# Minibinder substitutions against the protease Prp

The target is the ribosomal processing cysteine protease Prp from a Clostridiaceae bacterium.

Target sequence: MITVNFRVSSEGLIKGMSLKGHSGYADSGNDIICASASTLLYTAIGSLEELCGLTDFYRLSETSRRSNLPEARVTIPDQELQKGAEGPTQWIMMSIRKGFLLLEKADRDDYGGNHIKVMQQQG

Starting binder: SKKEEKKEFIIKFAEIFMKNMDKFLKEEEEKSDGKGGKDDVKEKKKLALKIMAAILEFLLELL

Here is the predicted structure of the unmutated complex.
């Protein structure tokens, strides 16, 4: 199961996200959950780099499997959080969280469930 | 204007999403050695596009 965790401040700002595990849905050609999660993860990274100019804000770890989905941690710098809910990093992070929630719903509705879990914690 | 800056941001976000979607769909096709059914490819693309459409609707409501 893929676990996606969003870290949220007491003010409701998304401070970061982490991604762990693997879908376990299927091998090559049937791992739609993994492919969709990879798309969302790398879109978060790419858009934060290209649209917000961030550097040194993420860490990717090698997977132990033939998965194209690494373990990941993405952190929004305090300077960007100080821009508040209208900061461009927040538009990106809210969009990515929406995407992961939609993927979790699709998993439950169409792919048997229990391949991805989205969580949120204060901290 | 601030509204036009938000629109340009949304367009650029969508471009990045589409680029990554195409990359990972291509990588999955290469791994399957081409024996996956055409329904599998269509289903993956359909899911990613559905997610993209919902994200764009969300972003447009922020304008």

Every structure and binding outcome here is predicted by computation; none has been measured.

## Along the two binder helices

With the starting binder as the template, what follows from changing phenylalanine 13 to glutamine and alanine 54 to leucine?

Prediction: Predicted affinity decreases sharply, so the template stays. Binder Phe13, in helix 1, packs against target Thr43, Ser47, Ile92, Ser95 and Ile96, while Ala54, in helix 2, only grazes target Lys98 and Leu102. The mutant cannot be placed with confidence. Polar glutamine probably suits that largely nonpolar patch poorly, but crowding by leucine could also contribute.

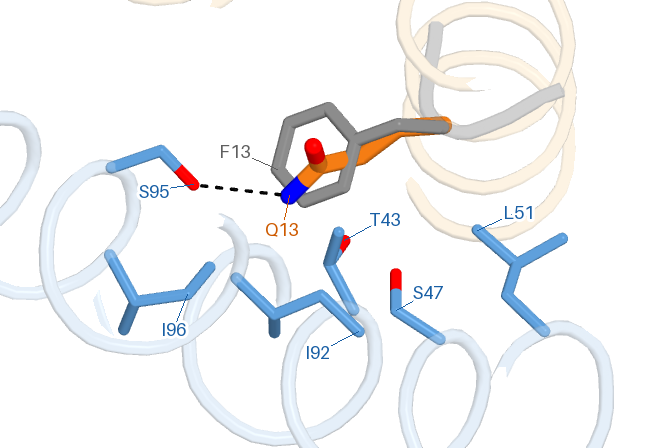
Phenylalanine 13 to glutamine near target Thr43, Ser47, Ile92 and Ile96, with the old side chain gray, the new one orange and target residues blue. These views use one predicted model apiece and draw its polar contacts as dashes; only those that persist from model to model count as bonds in the text.

How does the binder fare with glutamate 27 to glutamine and leucine 47 to tyrosine?

Prediction: Modelled affinity decreases, and neither substitution is kept. Binder residue 27 brushes target Asn68 either way. Leu47 packs against target Ile32 and Tyr111, whereas tyrosine meets Ala106 instead, and binder Glu43 loses its hydrogen bond to Tyr111. The larger ring may fit poorly, though it is not tested alone.

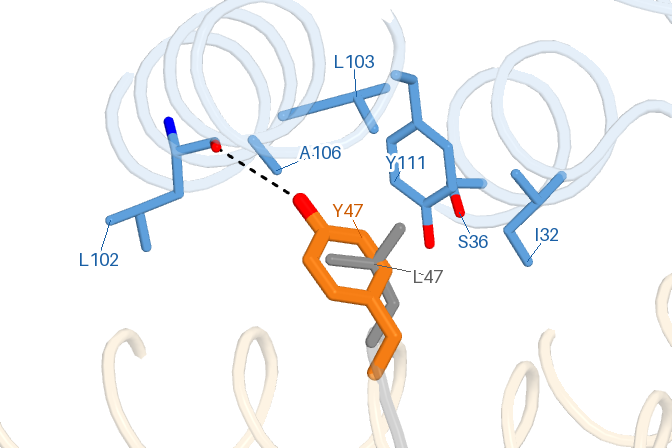
Leucine 47 to tyrosine near target Ile32, Ala106 and Tyr111.

What does glutamate 43 to isoleucine do in helix 2?

Prediction: Predicted affinity holds steady, as does the template. Binder Glu43 packs on target Ile32 and hydrogen-bonds to Tyr111; isoleucine cannot form that bond and scarcely reaches Ile32. New contacts from binder Phe24 and Glu27 to target Asn68 may compensate.

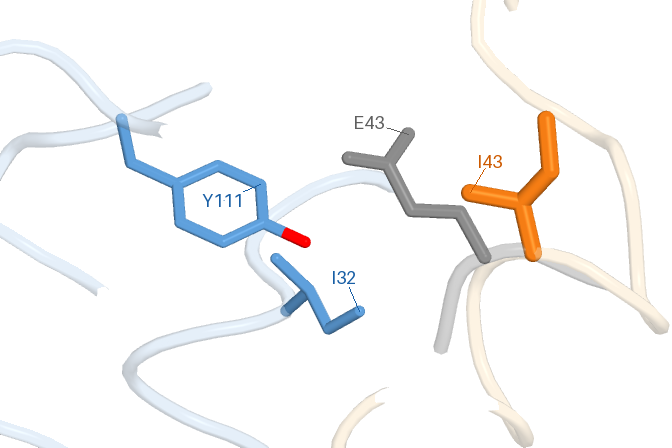
Glutamate 43 to isoleucine beside target Ile32 and Tyr111.

What about alanine 48 to isoleucine, in the same helix?

Prediction: Predicted affinity increases, and this mutant becomes the template. Binder Ala48 has no consistent partner, but isoleucine reaches target Ser36, plausibly filling a gap. Binder Phe17, Ser32 and Leu62 also gain packing on target Leu40, Gly29 and Met94, respectively. The gain comes despite losing the salt bridge from binder Lys6 to target Glu86, Phe13's contact with Ser95 and Glu43's bond to Tyr111.

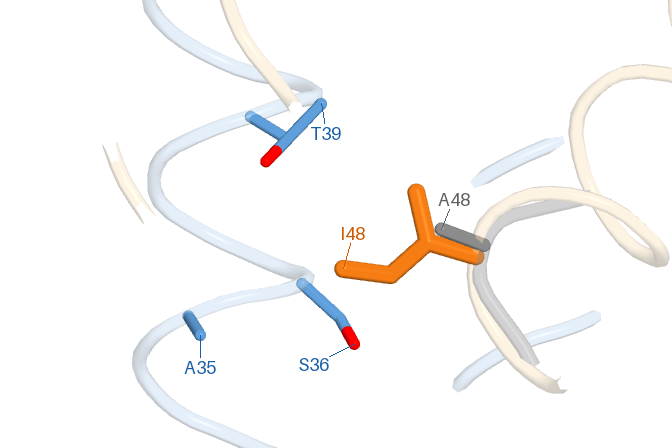
Alanine 48 to isoleucine beside target Ala35, Ser36 and Thr39.

## The binder's loops and the start of helix 2

What happens with serine 32 to valine and leucine 63 to valine, both outside the helices?

Prediction: Computed affinity is about the same, so neither is adopted. Binder Ser32 packs on target Gly29, while valine only skims Gly29 and Asn30. At the binder's tip, either side chain rests on target Trp91, and binder Phe58 picks up target Lys98.

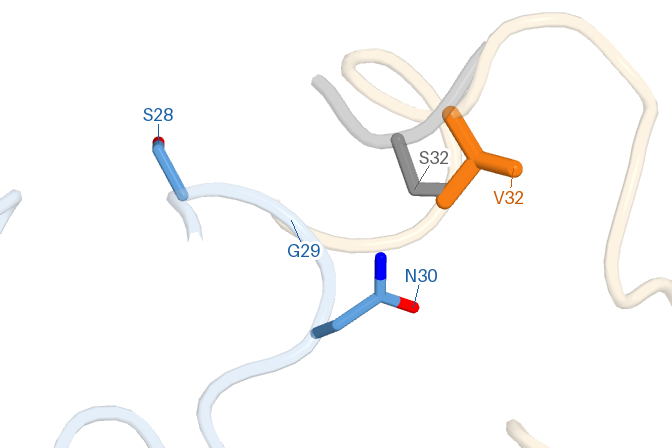
Serine 32 to valine near target Ser28, Gly29 and Asn30.

How does lysine 38 to leucine compare with the template?

Prediction: There is no real change in predicted affinity, and Lys38 stays. Neither side chain keeps contact with the target, so the added hydrophobic surface presumably has nothing to pack against.

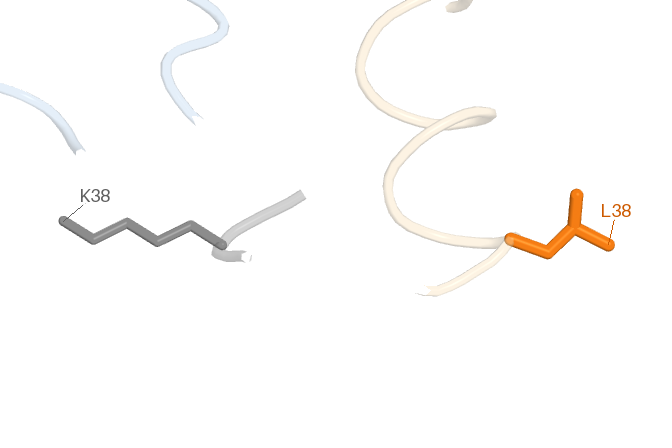
Lysine 38 to leucine, with the old binder overlaid on the new pose and no target residue close enough to draw.

And lysine 38 to arginine?

Prediction: Modelled affinity again stays level, leaving the template in place. Arginine preserves the positive charge and likewise finds no partner. Binder Phe58 gains target Lys98, with no evident benefit.

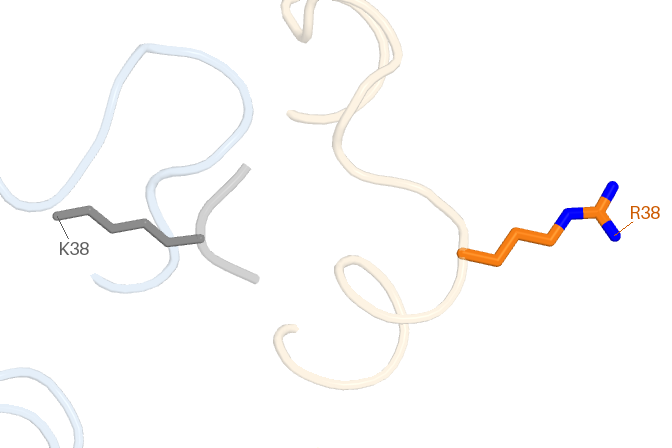
Lysine 38 to arginine, with the old binder overlaid on the new pose and no target residue within drawing range.

## Helix 1 and the ends of helix 2

What is the effect of phenylalanine 17 to tyrosine?

Prediction: Predicted affinity hardly moves, and Phe17 remains. The binder's tyrosine keeps target Thr39 and Thr43 but loses Leu40. Binder Ile48 gains target Ala35 and Thr39, while Glu28 loses Asn30 and Ala35. The extra hydroxyl seems to be accommodated by modest repacking.

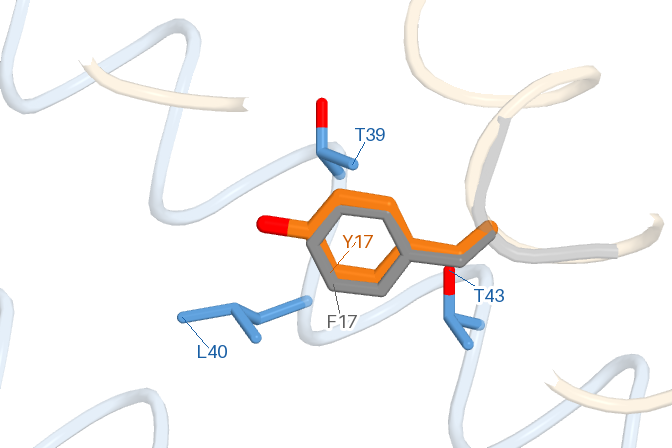
Phenylalanine 17 to tyrosine beside target Thr39, Leu40 and Thr43.

What comes of lysine 35 to proline?

Prediction: Expected affinity is unchanged, and so is the template. Neither residue engages the target, though binder Ser32 slips off target Gly29. Proline often disrupts helices, but is probably tolerated here because it sits at the start of helix 2.

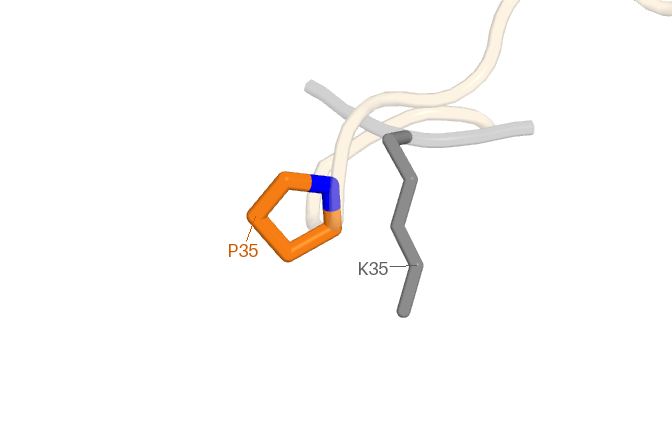
Lysine 35 to proline, with no target residue near enough to show.

How do glutamate 28 to serine and leucine 59 to tyrosine fare together?

Prediction: The pair leaves predicted affinity much as it was and is set aside. Binder Glu28 hydrogen-bonds to target Asn68 and the backbone of Gly29 and Asn30; the shorter serine holds none of them. Leu59 only grazes target Trp91 and Ser95, whereas tyrosine packs on both and hydrogen-bonds to Ser95 and the Trp91 backbone. Gains and losses may cancel.

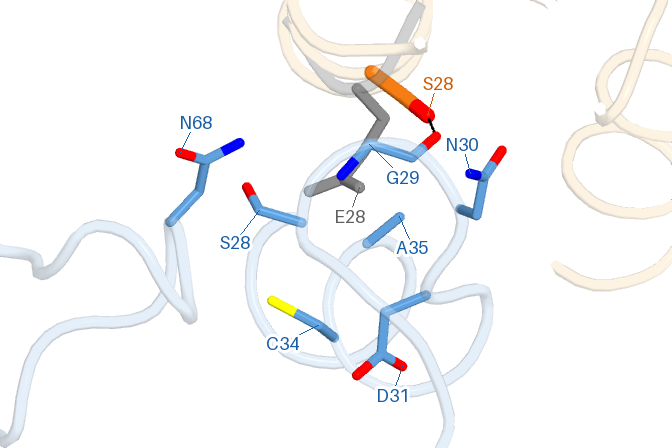
Glutamate 28 to serine near target Gly29, Asn30, Ala35 and Asn68.

## The faces of the helix pair

What results from glutamate 29 to aspartate with isoleucine 51 to lysine?

Prediction: A large decrease in predicted affinity leaves the template as it is. Binder residue 29 has no steady partner in either form. Ile51, in helix 2, packs on target Gly99, Leu102 and Leu103; lysine abandons them for Ala106 and a salt bridge with Asp110. Binder Lys44 and Leu47 also lose contacts. The salt bridge probably cannot repay the lost nonpolar packing.

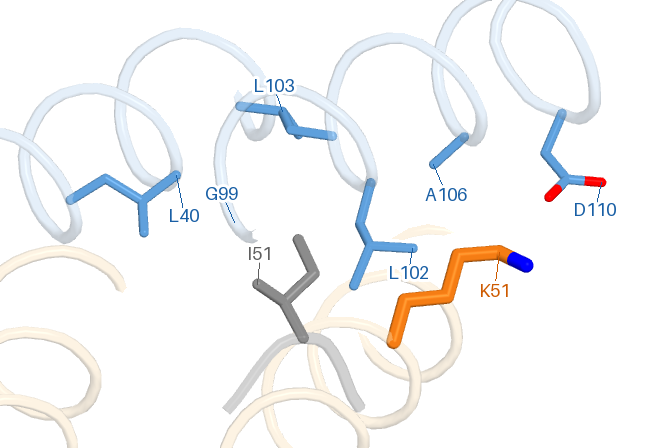
Isoleucine 51 to lysine near target Gly99, Leu102, Leu103, Ala106 and Asp110.

What about glutamate 43 to lysine with isoleucine 55 to methionine?

Prediction: Computed affinity stays comparable, and neither is carried forward. Binder Glu43 barely meets target Ile32 in this template, so lysine gives up little by losing touch. Ile55 lies against target Ser95 and Gly99; flexible methionine keeps Gly99 and trades Ser95 for Leu40 and Ile96, apparently an even exchange.

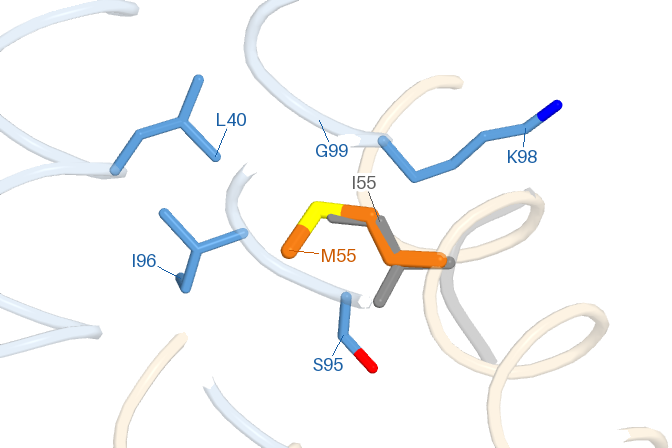
Isoleucine 55 to methionine among target Leu40, Ser95, Ile96 and Gly99.

How does helix 1 respond to lysine 12 to arginine and phenylalanine 24 to tryptophan?

Prediction: No clear shift in predicted affinity appears, so the template stands. The binder's arginine keeps lysine's packing on target Leu51 and adds a hydrogen bond to the Glu50 backbone. Tryptophan retains target Ser38 and Tyr42 but loses Thr39, and binder Asn20 loses its bond to target Thr43, perhaps offsetting the addition.

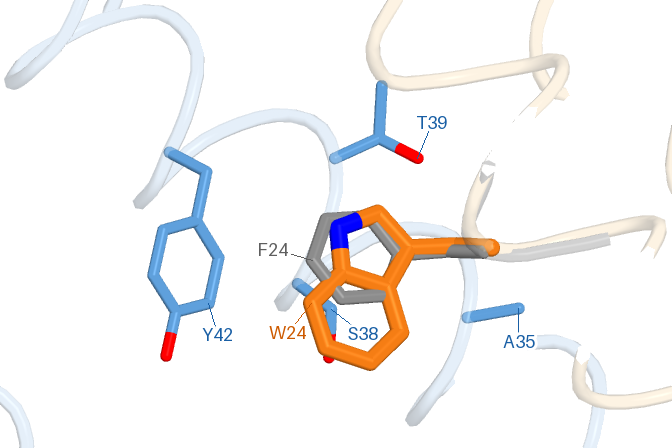
Phenylalanine 24 to tryptophan beside target Ser38, Thr39 and Tyr42.

What follows from methionine 21 to isoleucine and isoleucine 51 to arginine?

Prediction: Modelled affinity decreases steeply, and both substitutions are dropped. Binder residue 21 just brushes target Thr39 either way. Of Ile51's partners, arginine keeps only Leu103, and binder Leu62 and Leu63 come away from target Trp91. Together with the lysine mutant, this suggests that position 51 tolerates positive charge poorly, although neither substitution is tested alone.

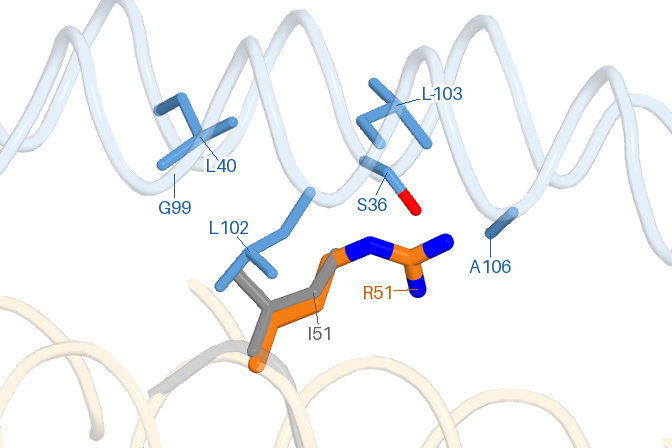
Isoleucine 51 to arginine near target Gly99, Leu102 and Leu103.

What does isoleucine 48 to valine do?

Prediction: Predicted affinity is essentially maintained, and Ile48 stays. The binder's valine still packs on target Ser36, so a branched side chain one carbon smaller appears sufficient.

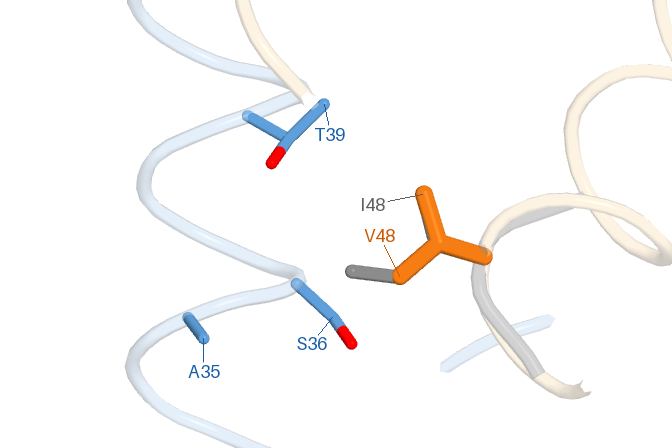
Isoleucine 48 to valine beside target Ala35, Ser36 and Thr39.

## The early turns of helix 2

What happens on combining lysine 38 to glutamate with glutamate 43 to lysine?

Prediction: Swapping the charges has little effect on expected affinity, and the template is retained. Neither new binder side chain holds a target contact, and only Glu43's faint touch on target Ile32 is lost.

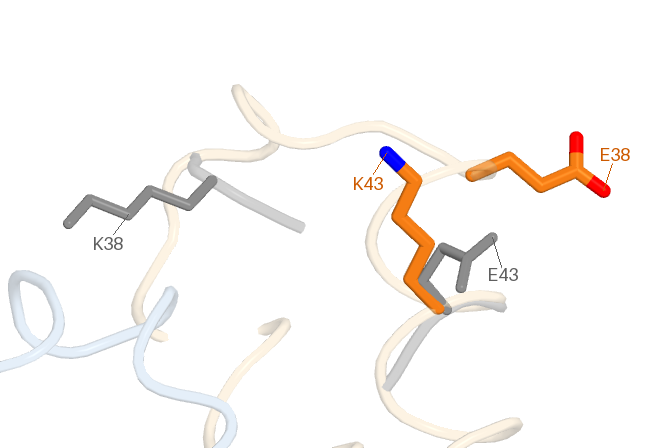
Lysine 38 to glutamate and glutamate 43 to lysine, with the old binder overlaid on the new pose and no target residue close enough to draw.

How does the binder fare with aspartate 40 to methionine and lysine 44 to methionine?

Prediction: Predicted affinity increases, making this mutant the template. Binder Asp40 has no steady partner, while Met40 lightly touches target Ile32. Lys44 hydrogen-bonds to the target's Gly29 backbone and packs on Asn30 and Ile32; Met44 packs on Asp31 and Ile32. Binder Glu43 regains Ile32 and its bond to Tyr111, and Glu27 bonds to target Asn68. A less polar surround plausibly suits Ile32, but the credit cannot be divided between the methionines.

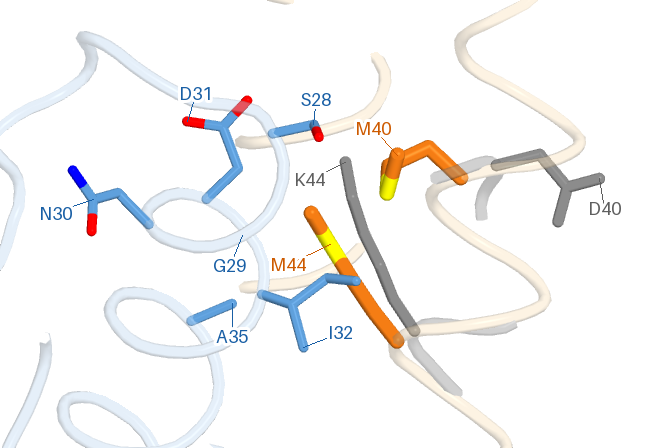
Lysine 44 to methionine and aspartate 40 to methionine near target Gly29, Asn30, Asp31 and Ile32.

## The complete interface

The best design carries alanine 48 to isoleucine, aspartate 40 to methionine and lysine 44 to methionine. Its predicted affinity is far higher than the starting binder's, and its interface is modelled with confidence.

Final binder: SKKEEKKEFIIKFAEIFMKNMDKFLKEEEEKSDGKGGKDMVKEMKKLILKIMAAILEFLLELL

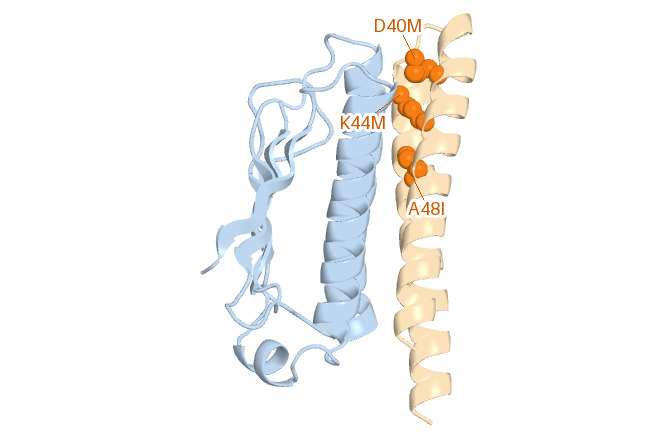
The final complex, with the target pale blue, the binder pale orange and the side chains that differ from the start as orange spheres.

The predictions favor a helix pair with a largely nonpolar binding face. On binder helix 1, Phe9, Phe13 and Ile16 cover the target surface around Thr43, Ser47, Leu51, Ile92 and Ile96. Aromatic rings at binder positions 17 and 24 cover the stretch from target Ser38 to Thr43, where binder Asn20 adds a hydrogen bond.

On helix 2, they favor isoleucine or valine at 48 against target Ser36, isoleucine at 51 against Gly99, Leu102 and Leu103, and isoleucine or methionine at 55 against Gly99. Methionines at 40 and 44 together suit target Ile32, while binder Leu47 rests on target Tyr111, and Phe58 and Leu59 lie along the helix bearing target Trp91 and Ser95.

Varying binder positions 35, 38 and 43 brings no predicted gain. The substitutions to avoid, each seen only alongside another, are lysine or arginine at 51, glutamine at 13 paired with leucine at 54, and probably tyrosine at 47.